The target is Omega-protein from Gammaproteobacteria.

Target sequence: MDPVQMPELICETVEDHYVLRDGASGMFLAASKFPRNRETRAPYIEELLPHKSEIDPKYNFLMEAPLEDDAGNKTLVRFSRKTKEQYVQTEIDKKATGWKAYHEGGKWVVTKPEKKKAVKKKSPVKKKAKKKVAKKAARKTSVP

Starting antibody Fv, numbered sequentially along each chain: VH: QVQLVQSGAEVKKPGSSVKVSCKASGYTFLSNYSHWVRQAPGQGLEWMGWIDHFNGNTQYNEKFKGRVTITADKSTSTAYMELSSLRSEDTAVYYCARYDNERKYWGQGTTVTVSS VL: DIQMTQSPSSLSASVGDRVTITCKASQNIDFWLAWYQQKPGKAPKSLISSDNTLVSGVPSRFSGSGSGTDFTLTISSLQPEDFATYFCQQNINRPYTFGQGTKVEIK

A model of the two together, with the target as the first chain:
Amino acid sequence: MDPVQMPELICETVEDHYVLRDGASGMFLAASKFPRNRETRAPYIEELLPHKSEIDPKYNFLMEAPLEDDAGNKTLVRFSRKTKEQYVQTEIDKKATGWKAYHEGGKWVVTKPEKKKAVKKKSPVKKKAKKKVAKKAARKTSVP
Amino acid sequence: QVQLVQSGAEVKKPGSSVKVSCKASGYTFLSNYSHWVRQAPGQGLEWMGWIDHFNGNTQYNEKFKGRVTITADKSTSTAYMELSSLRSEDTAVYYCARYDNERKYWGQGTTVTVSS
Amino acid sequence: DIQMTQSPSSLSASVGDRVTITCKASQNIDFWLAWYQQKPGKAPKSLISSDNTLVSGVPSRFSGSGSGTDFTLTISSLQPEDFATYFCQQNINRPYTFGQGTKVEIK
Repeated sequence: MDPVQMPELICETVEDHYVLRDGASGMFLAASKFPRNRETRAPYIEELLPHKSEIDPKYNFLMEAPLEDDAGNKTLVRFSRKTKEQYVQTEIDKKATGWKAYHEGGKWVVTKPEKKKAVKKKSPVKKKAKKKVAKKAARKTSVP
Repeated sequence: QVQLVQSGAEVKKPGSSVKVSCKASGYTFLSNYSHWVRQAPGQGLEWMGWIDHFNGNTQYNEKFKGRVTITADKSTSTAYMELSSLRSEDTAVYYCARYDNERKYWGQGTTVTVSS
Repeated sequence: DIQMTQSPSSLSASVGDRVTITCKASQNIDFWLAWYQQKPGKAPKSLISSDNTLVSGVPSRFSGSGSGTDFTLTISSLQPEDFATYFCQQNINRPYTFGQGTKVEIK
């Protein structure tokens, strides 16, 4: 994938902008002046949408992911080293909330953290997430 | 044309607060970040902080810790800077600025006078 | 915080003169430094962006040089519109501190 300039996205420390690139673990943001600025991060799904026409179509499934969790936190792209697949999750202060989504059978399937003592009889998402995670390794085999 | 338009001049008493607005217009790709910078009469420029319009995250110069609050309204492309517990040394021109990956665009400035 | 020290604080020059202004950082900032011009009663205007890059539309008589801790803004042939105050700013780390400014006055 050709690098995608994202001048609206400024790095956390250095006043430099991000460029979207891809690698073995999928898409990531790197500082435009890398390696002089070595800042990198995962992109939020919402950040990809304005640049869809510049992004390799093999990543279109990520742009169909939910943009927010139930609390309004923004979703971002992550990679599972265990399953070798990309997924999305939400984070607060760079810590996972427990809300995740996986692309399974052409659709996004959400899992949520189980509530503690007030657990209702329904946590079907937890079973789906466990069941579906093992299926995905398409990063290396989805060559267009 | 990129324009940053700030709210008008203010005269304030010590101990009060001021809230300055900065609205962006005429842009295609400005950064999500609004900077706030102030300049006391006859003095240099001082970076106060910034806000990321995308997620509301802020960073402040520790000099203003506890007194400055920067907020944004993404729907109107407007940033706000509120400075509380005003002192005479807070008398300054307050600027907003936004980066377009080459230059900073600056608002016209808002003069805040704190009379003691 | 990274301190930025400009020299001189002011200078007097004639139209056509070569003017140099220095900016020194208290620690290595690589090439993450910008230069601004400010005229009385107006907001600053970008002249030089990081890595000594001339901003589009700025006259070629302006140039930046240096890296690490020592930086120079040069005006090769001073023009009447160049009488202003000039600031450097580091943008490697927050707070993004400015130099105290250099006032260029008519002689």

All structures and binding effects described here are predicted by computation rather than measured.

## Mutant 1

Heavy N101F replaces a residue that contacts target P7 and hydrogen-bonds to H17, while light Y96R replaces one that lies against target E15 and bonds to the T13 backbone. The mutant ranks about level with the starting design, which remains the template. F101 retains only P7, and R96 only the T13 bond, so these positions appear to tolerate some loss of contact.

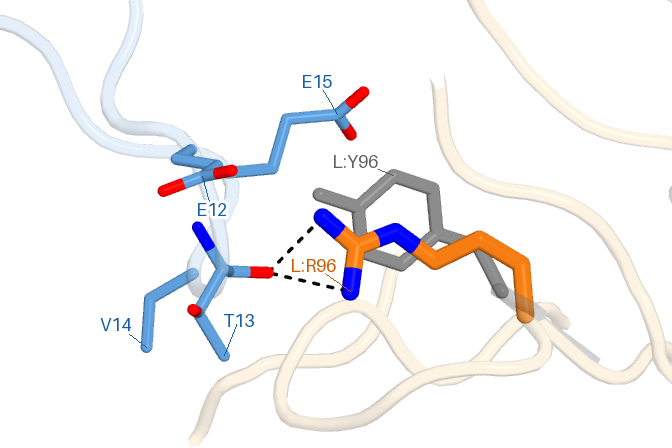
Light Y96R beside target E12 to E15, with the old side chain gray, the new one orange and the target blue. Only one of the repeated predictions is pictured each time, with dashes for its possible hydrogen bonds; the text follows the consensus of the predictions, so the two can differ.

## Mutant 2

Light D30V, I92P and N93D alter a salt bridge partner of target R36 and two CDR-L3 residues that graze target T13. Binding is predicted to weaken greatly, and no reliable pose emerges. Proline may distort the loop, or aspartate may suit the acidic target segment poorly, but the effects cannot be separated.

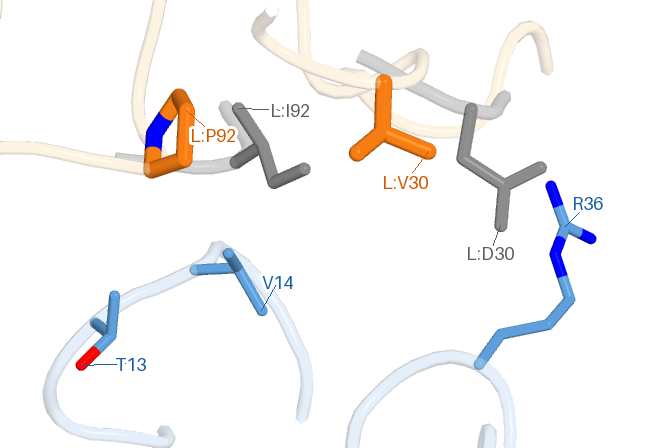
Light I92P and D30V with target T13, V14 and R36.

## Mutant 3

Heavy Y99R changes a ring resting on target E15, and light D30T removes the charge paired with target R36. This combination ranks worse. In a shifted pose, R99 forms a salt bridge with E15 and touches I10 and V14, while T30 loses steady contact. The new ion pair may not offset the rearrangement, which also pulls heavy N101 off target H17.

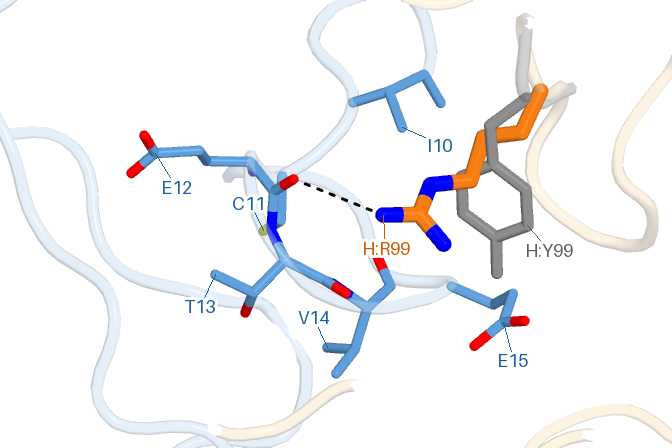
Heavy Y99R with target I10 to E15.

## Mutant 4

Heavy Y99S, light D30Y and light I92G replace residues that meet target E15, R36 and, faintly, T13 and V14, respectively. The changes are computed to be highly unfavorable. Without a dependable pose, lost packing around E15 and a looser CDR-L3 are only possible explanations.

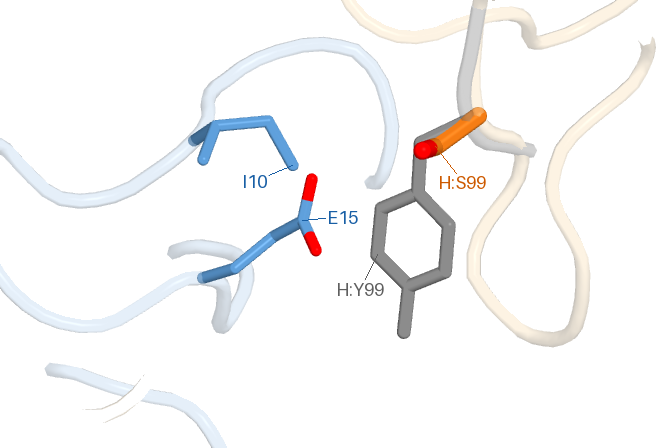
Heavy Y99S near target I10 and E15.

## Mutant 5

Heavy L30Y and S31E affect residues beside target E8, with S31 also contacting I10. Light W32L replaces a ring set against target V14, D16, K33 and N37. The mutant is predicted to bind much more weakly and has no well-defined pose. Leucine probably cannot cover the tryptophan's surface, and the added glutamate could repel E8.

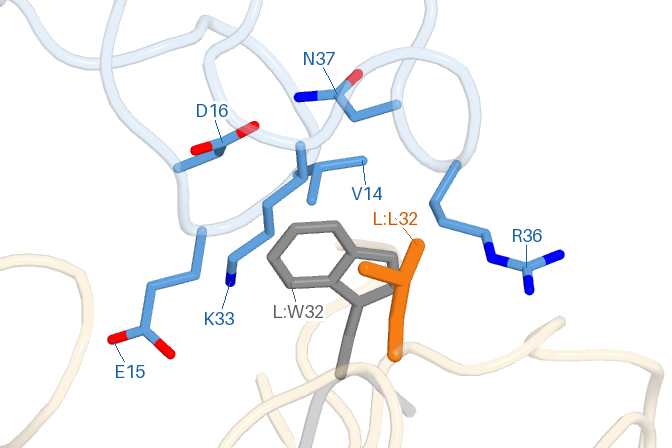
Light W32L among target V14, D16, K33, R36 and N37.

## Mutant 6

Heavy N55S changes a CDR-H2 residue without stable target contact, and light R94K changes one bonded to the target E12 backbone. The pair is predicted to strengthen binding and becomes the template. K94 preserves the bond and S55 stays unengaged, so the contacts do not explain the gain.

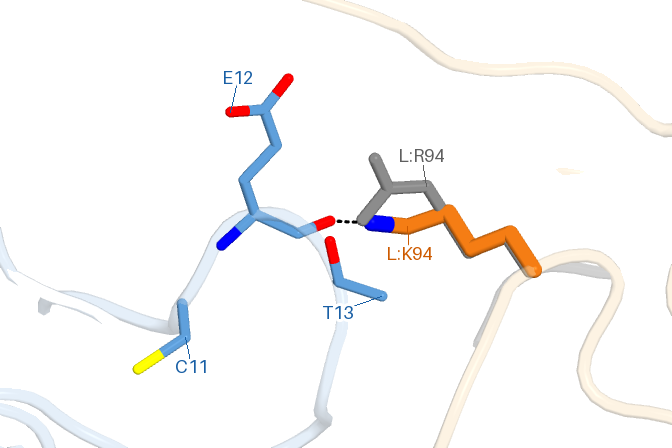
Light R94K with target C11, E12 and T13.

## Mutant 7

Heavy N101P replaces a CDR-H3 residue that touches target P7 and H17 and bonds to the P7 backbone. Light N91V replaces one that meets target E15 through packing and a bond between backbones. The mutant ranks better, and both substitutions are carried forward. P101 keeps the packing without the bond, while V91 keeps both interactions. Proline may stiffen its loop in a useful shape, though valine could equally be responsible.

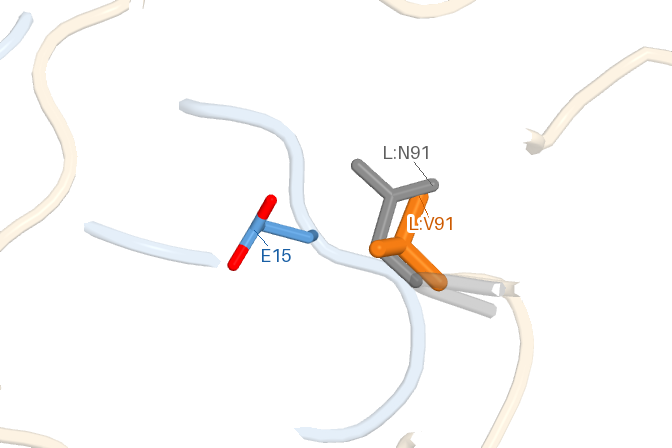
Light N91V against target E15.

## Mutant 8

Heavy N32S alters a residue whose backbone bonds to that of target E8, and heavy E102D shortens one with no lasting contact. Predicted binding is essentially unchanged, and the template stands. S32 retains the backbone pairing and adds a bond to the E8 backbone, suggesting that main-chain placement matters most here.

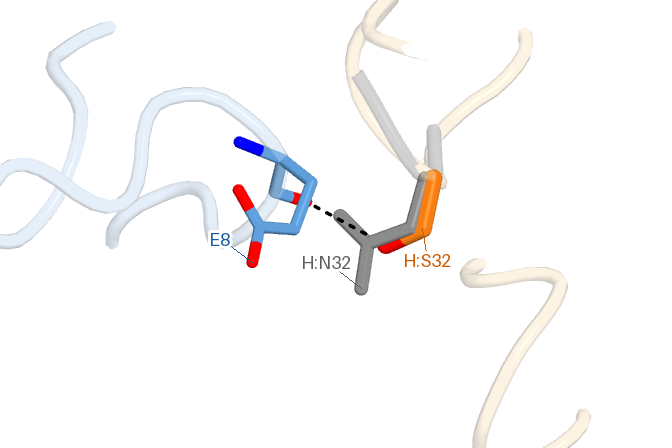
Heavy N32S beside target E8.

## Mutant 9

Light K94F and Y96L replace the residues bonded to the backbones of target E12 and T13, the tyrosine also covering E15. Together they are predicted to diminish binding sharply, leaving no credible pose. Neither new side chain can donate a hydrogen bond, which plausibly frees CDR-L3 from this stretch of backbone.

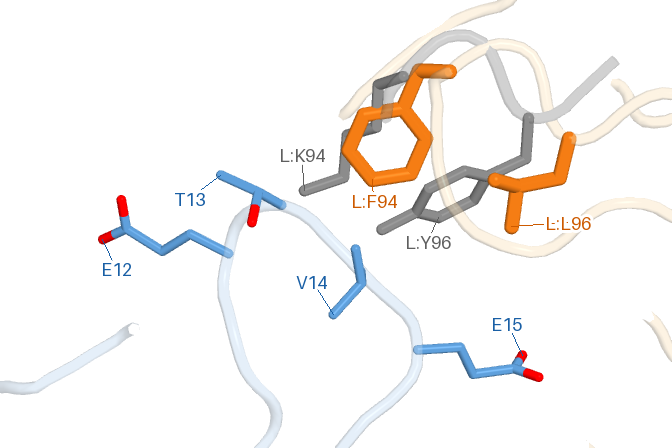
Light Y96L and K94F with target E12 to E15.

## Mutant 10

Light F31Y and W32H exchange neighboring CDR-L1 rings that both contact target K33 and R36, with W32 also reaching V14, D16 and N37. Weaker binding is predicted. Both new residues hydrogen-bond to R36 but lose K33, H32 also loses D16, and the R36 salt bridge passes from light D30 to light D51. The polar bonds may be a poor exchange for broad tryptophan packing.

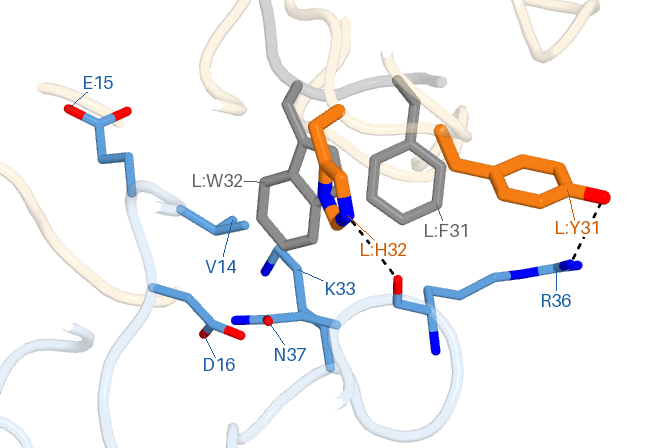
Light W32H and F31Y with target V14, D16, K33, R36 and N37.

## Mutant 11

Light I92L changes a residue that brushes target T13 and V14, and light N93R one that rests on T13. The ranking hardly moves, so neither is kept. Both new side chains make only glancing contact, consistent with a peripheral role.

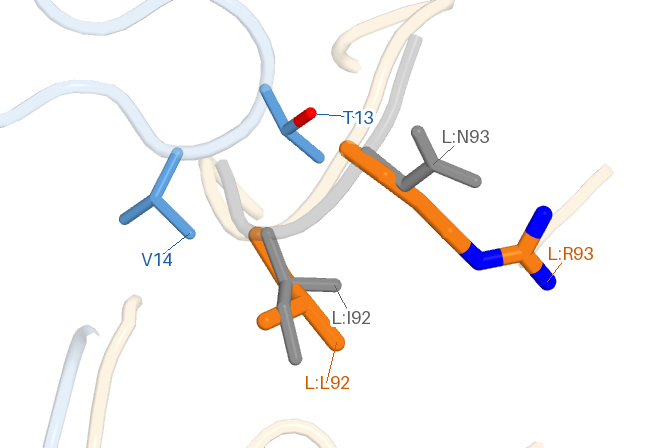
Light I92L and N93R near target T13 and V14.

## Mutant 12

Light K94R restores the original residue at the target E12 backbone, while light Y96E replaces the tyrosine at target T13 and E15. This mutant ranks far worse. R94 maintains its bond, but E96 loses the T13 bond and brings a negative charge close to E15. Since the starting design accommodates R94, repulsion from E96 is the likelier cause.

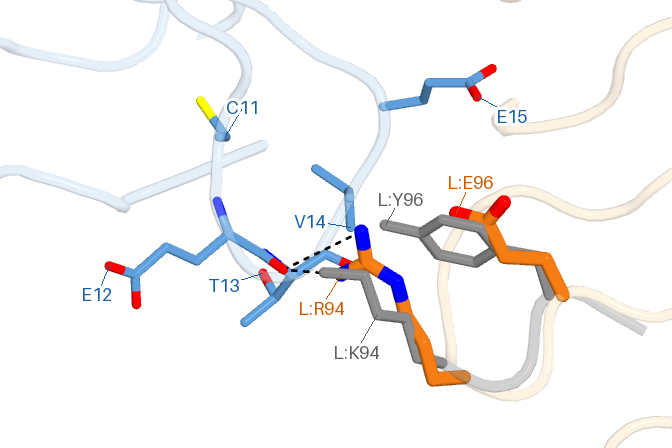
Light K94R and Y96E with target C11 to E15.

## Mutant 13

Heavy Y33K replaces a ring lying on target I10, and light F31D one lying on target K33 and R36. The pair is computed to be unfavorable. K33 of the heavy chain still touches target I10 and bonds to the I10 and C11 backbones, while D31 takes over the R36 salt bridge from light D30. That bridge is merely relocated, and the cost of burying new charges may outweigh the added bonds.

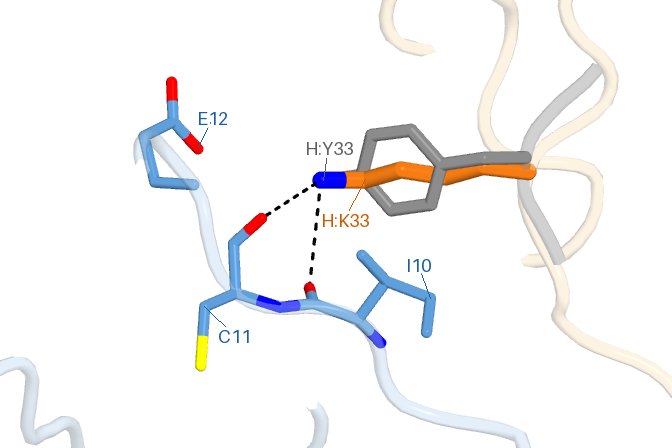
Heavy Y33K beside target I10, C11 and E12.

## Mutant 14

Heavy F54Q replaces a ring against target Y44, E46 and K74, heavy K104L removes a salt bridge partner of target E15, and light F31Y alters the ring at target K33 and R36. A large loss of binding is predicted. Q54 trades its packing for a hydrogen bond to E46, L104 scarcely reaches E15, and Y31 retains only R36. Leaving E15 without its countercharge could be costly, as could losing the phenylalanine's packing.

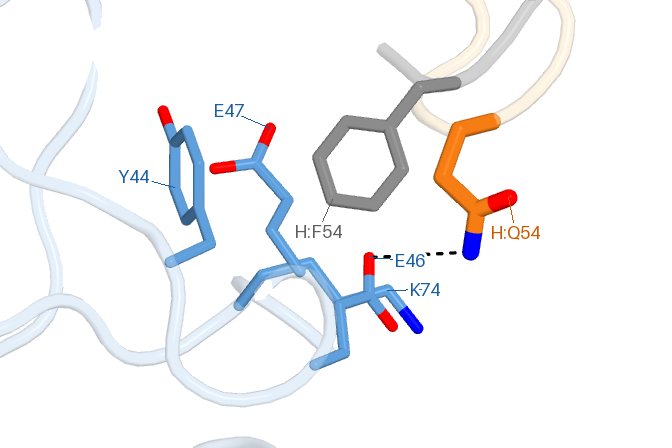
Heavy F54Q with target Y44, E46, E47 and K74.

## Mutant 15

Heavy F29S shrinks a residue touching target P7, and light Y96R again replaces the tyrosine at target T13 and E15. The mutant ranks on a par with the template and is not adopted. S29 only skims P7 and E8, while R96 keeps the T13 bond. Both tolerated residues at light 96 can donate this bond, unlike leucine and glutamate, which suggests that it matters more than the ring.

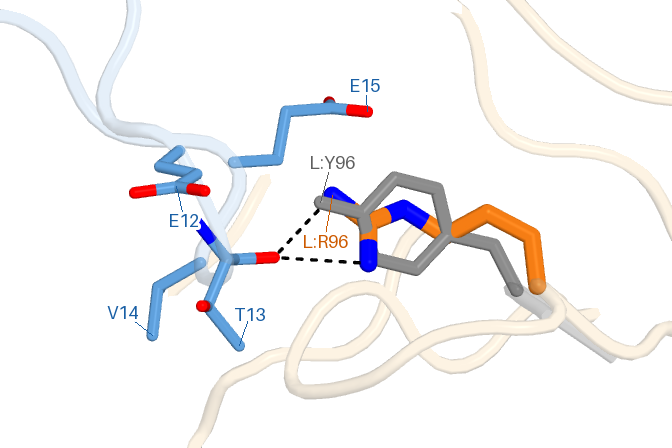
Light Y96R with target E12 to E15.

## Mutant 16

Light F31G removes the side chain against target K33 and R36, while light Q89N and P95I change CDR-L3 residues with no steady contact. These substitutions are predicted to boost binding, and all are retained. The pose shifts: G31 bonds to R36 through its backbone, heavy F29 reaches target P50, and heavy F54 gains target E47. Light D30 loses its salt bridge and light V91 its backbone bond, so neither seems indispensable. Glycine may let CDR-L1 settle closer, although N89 and I95 could contribute by reshaping CDR-L3.

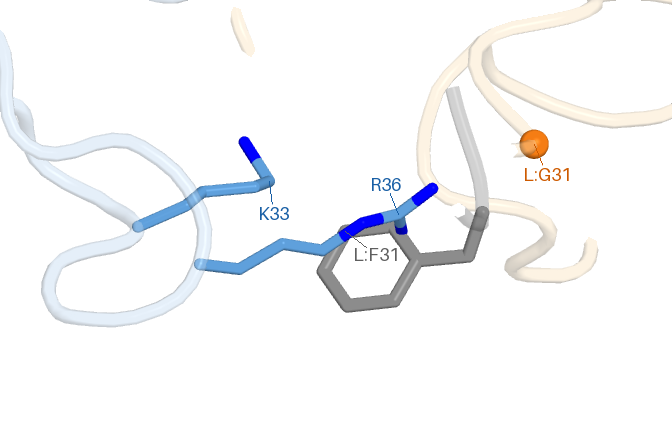
Light F31G with target K33 and R36.

## The resulting design

Mutant 16 is the best overall and ranks far better than the start, with a confidently predicted interface. It carries heavy N55S and N101P with light F31G, Q89N, N91V, R94K and P95I.

Final sequence: VH: QVQLVQSGAEVKKPGSSVKVSCKASGYTFLSNYSHWVRQAPGQGLEWMGWIDHFSGNTQYNEKFKGRVTITADKSTSTAYMELSSLRSEDTAVYYCARYDPERKYWGQGTTVTVSS VL: DIQMTQSPSSLSASVGDRVTITCKASQNIDGWLAWYQQKPGKAPKSLISSDNTLVSGVPSRFSGSGSGTDFTLTISSLQPEDFATYFCNQVINKIYTFGQGTKVEIK

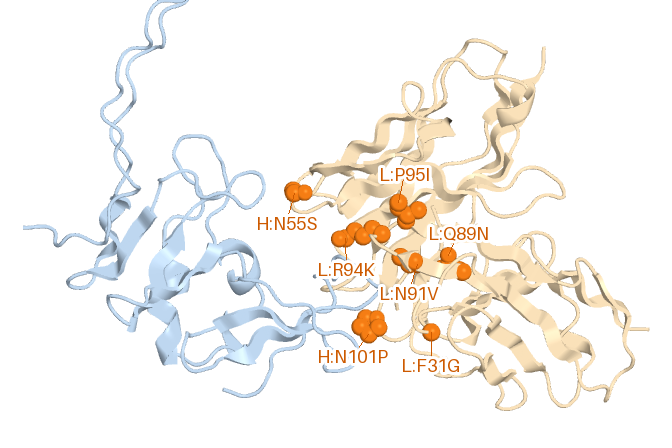
The final complex, with the target pale blue, the binder pale orange and side chains that differ from the start as orange spheres.

## What the target wants

The predictions favor a binder that follows the target loop from P7 to H17. Around target E15, they favor a positive charge at heavy 104, tyrosine at heavy 99 and valine or a similarly compact residue at light 91. Light 94 and 96 appear to need hydrogen-bond donors for the target backbone, such as lysine and tyrosine. Heavy Y33 covers target I10, heavy 32 pairs with the E8 backbone, and proline fits at heavy 101 against P7 and H17.

On the flanks, the favored designs retain light W32 against target V14, K33, R36 and N37, and heavy F54 against target Y44, E46, E47 and K74. Glycine suits light 31, where the backbone can engage target R36.

The changes to avoid are an acidic residue near target E15, nonpolar replacements at light 94 and 96 together, and smaller or more polar substitutes for light W32, heavy Y33, heavy F54 or heavy Y99. Added hydrogen bonds or salt bridges do not by themselves improve predicted binding. Because every mutant combines substitutions, these preferences remain inferences at the level of individual residues.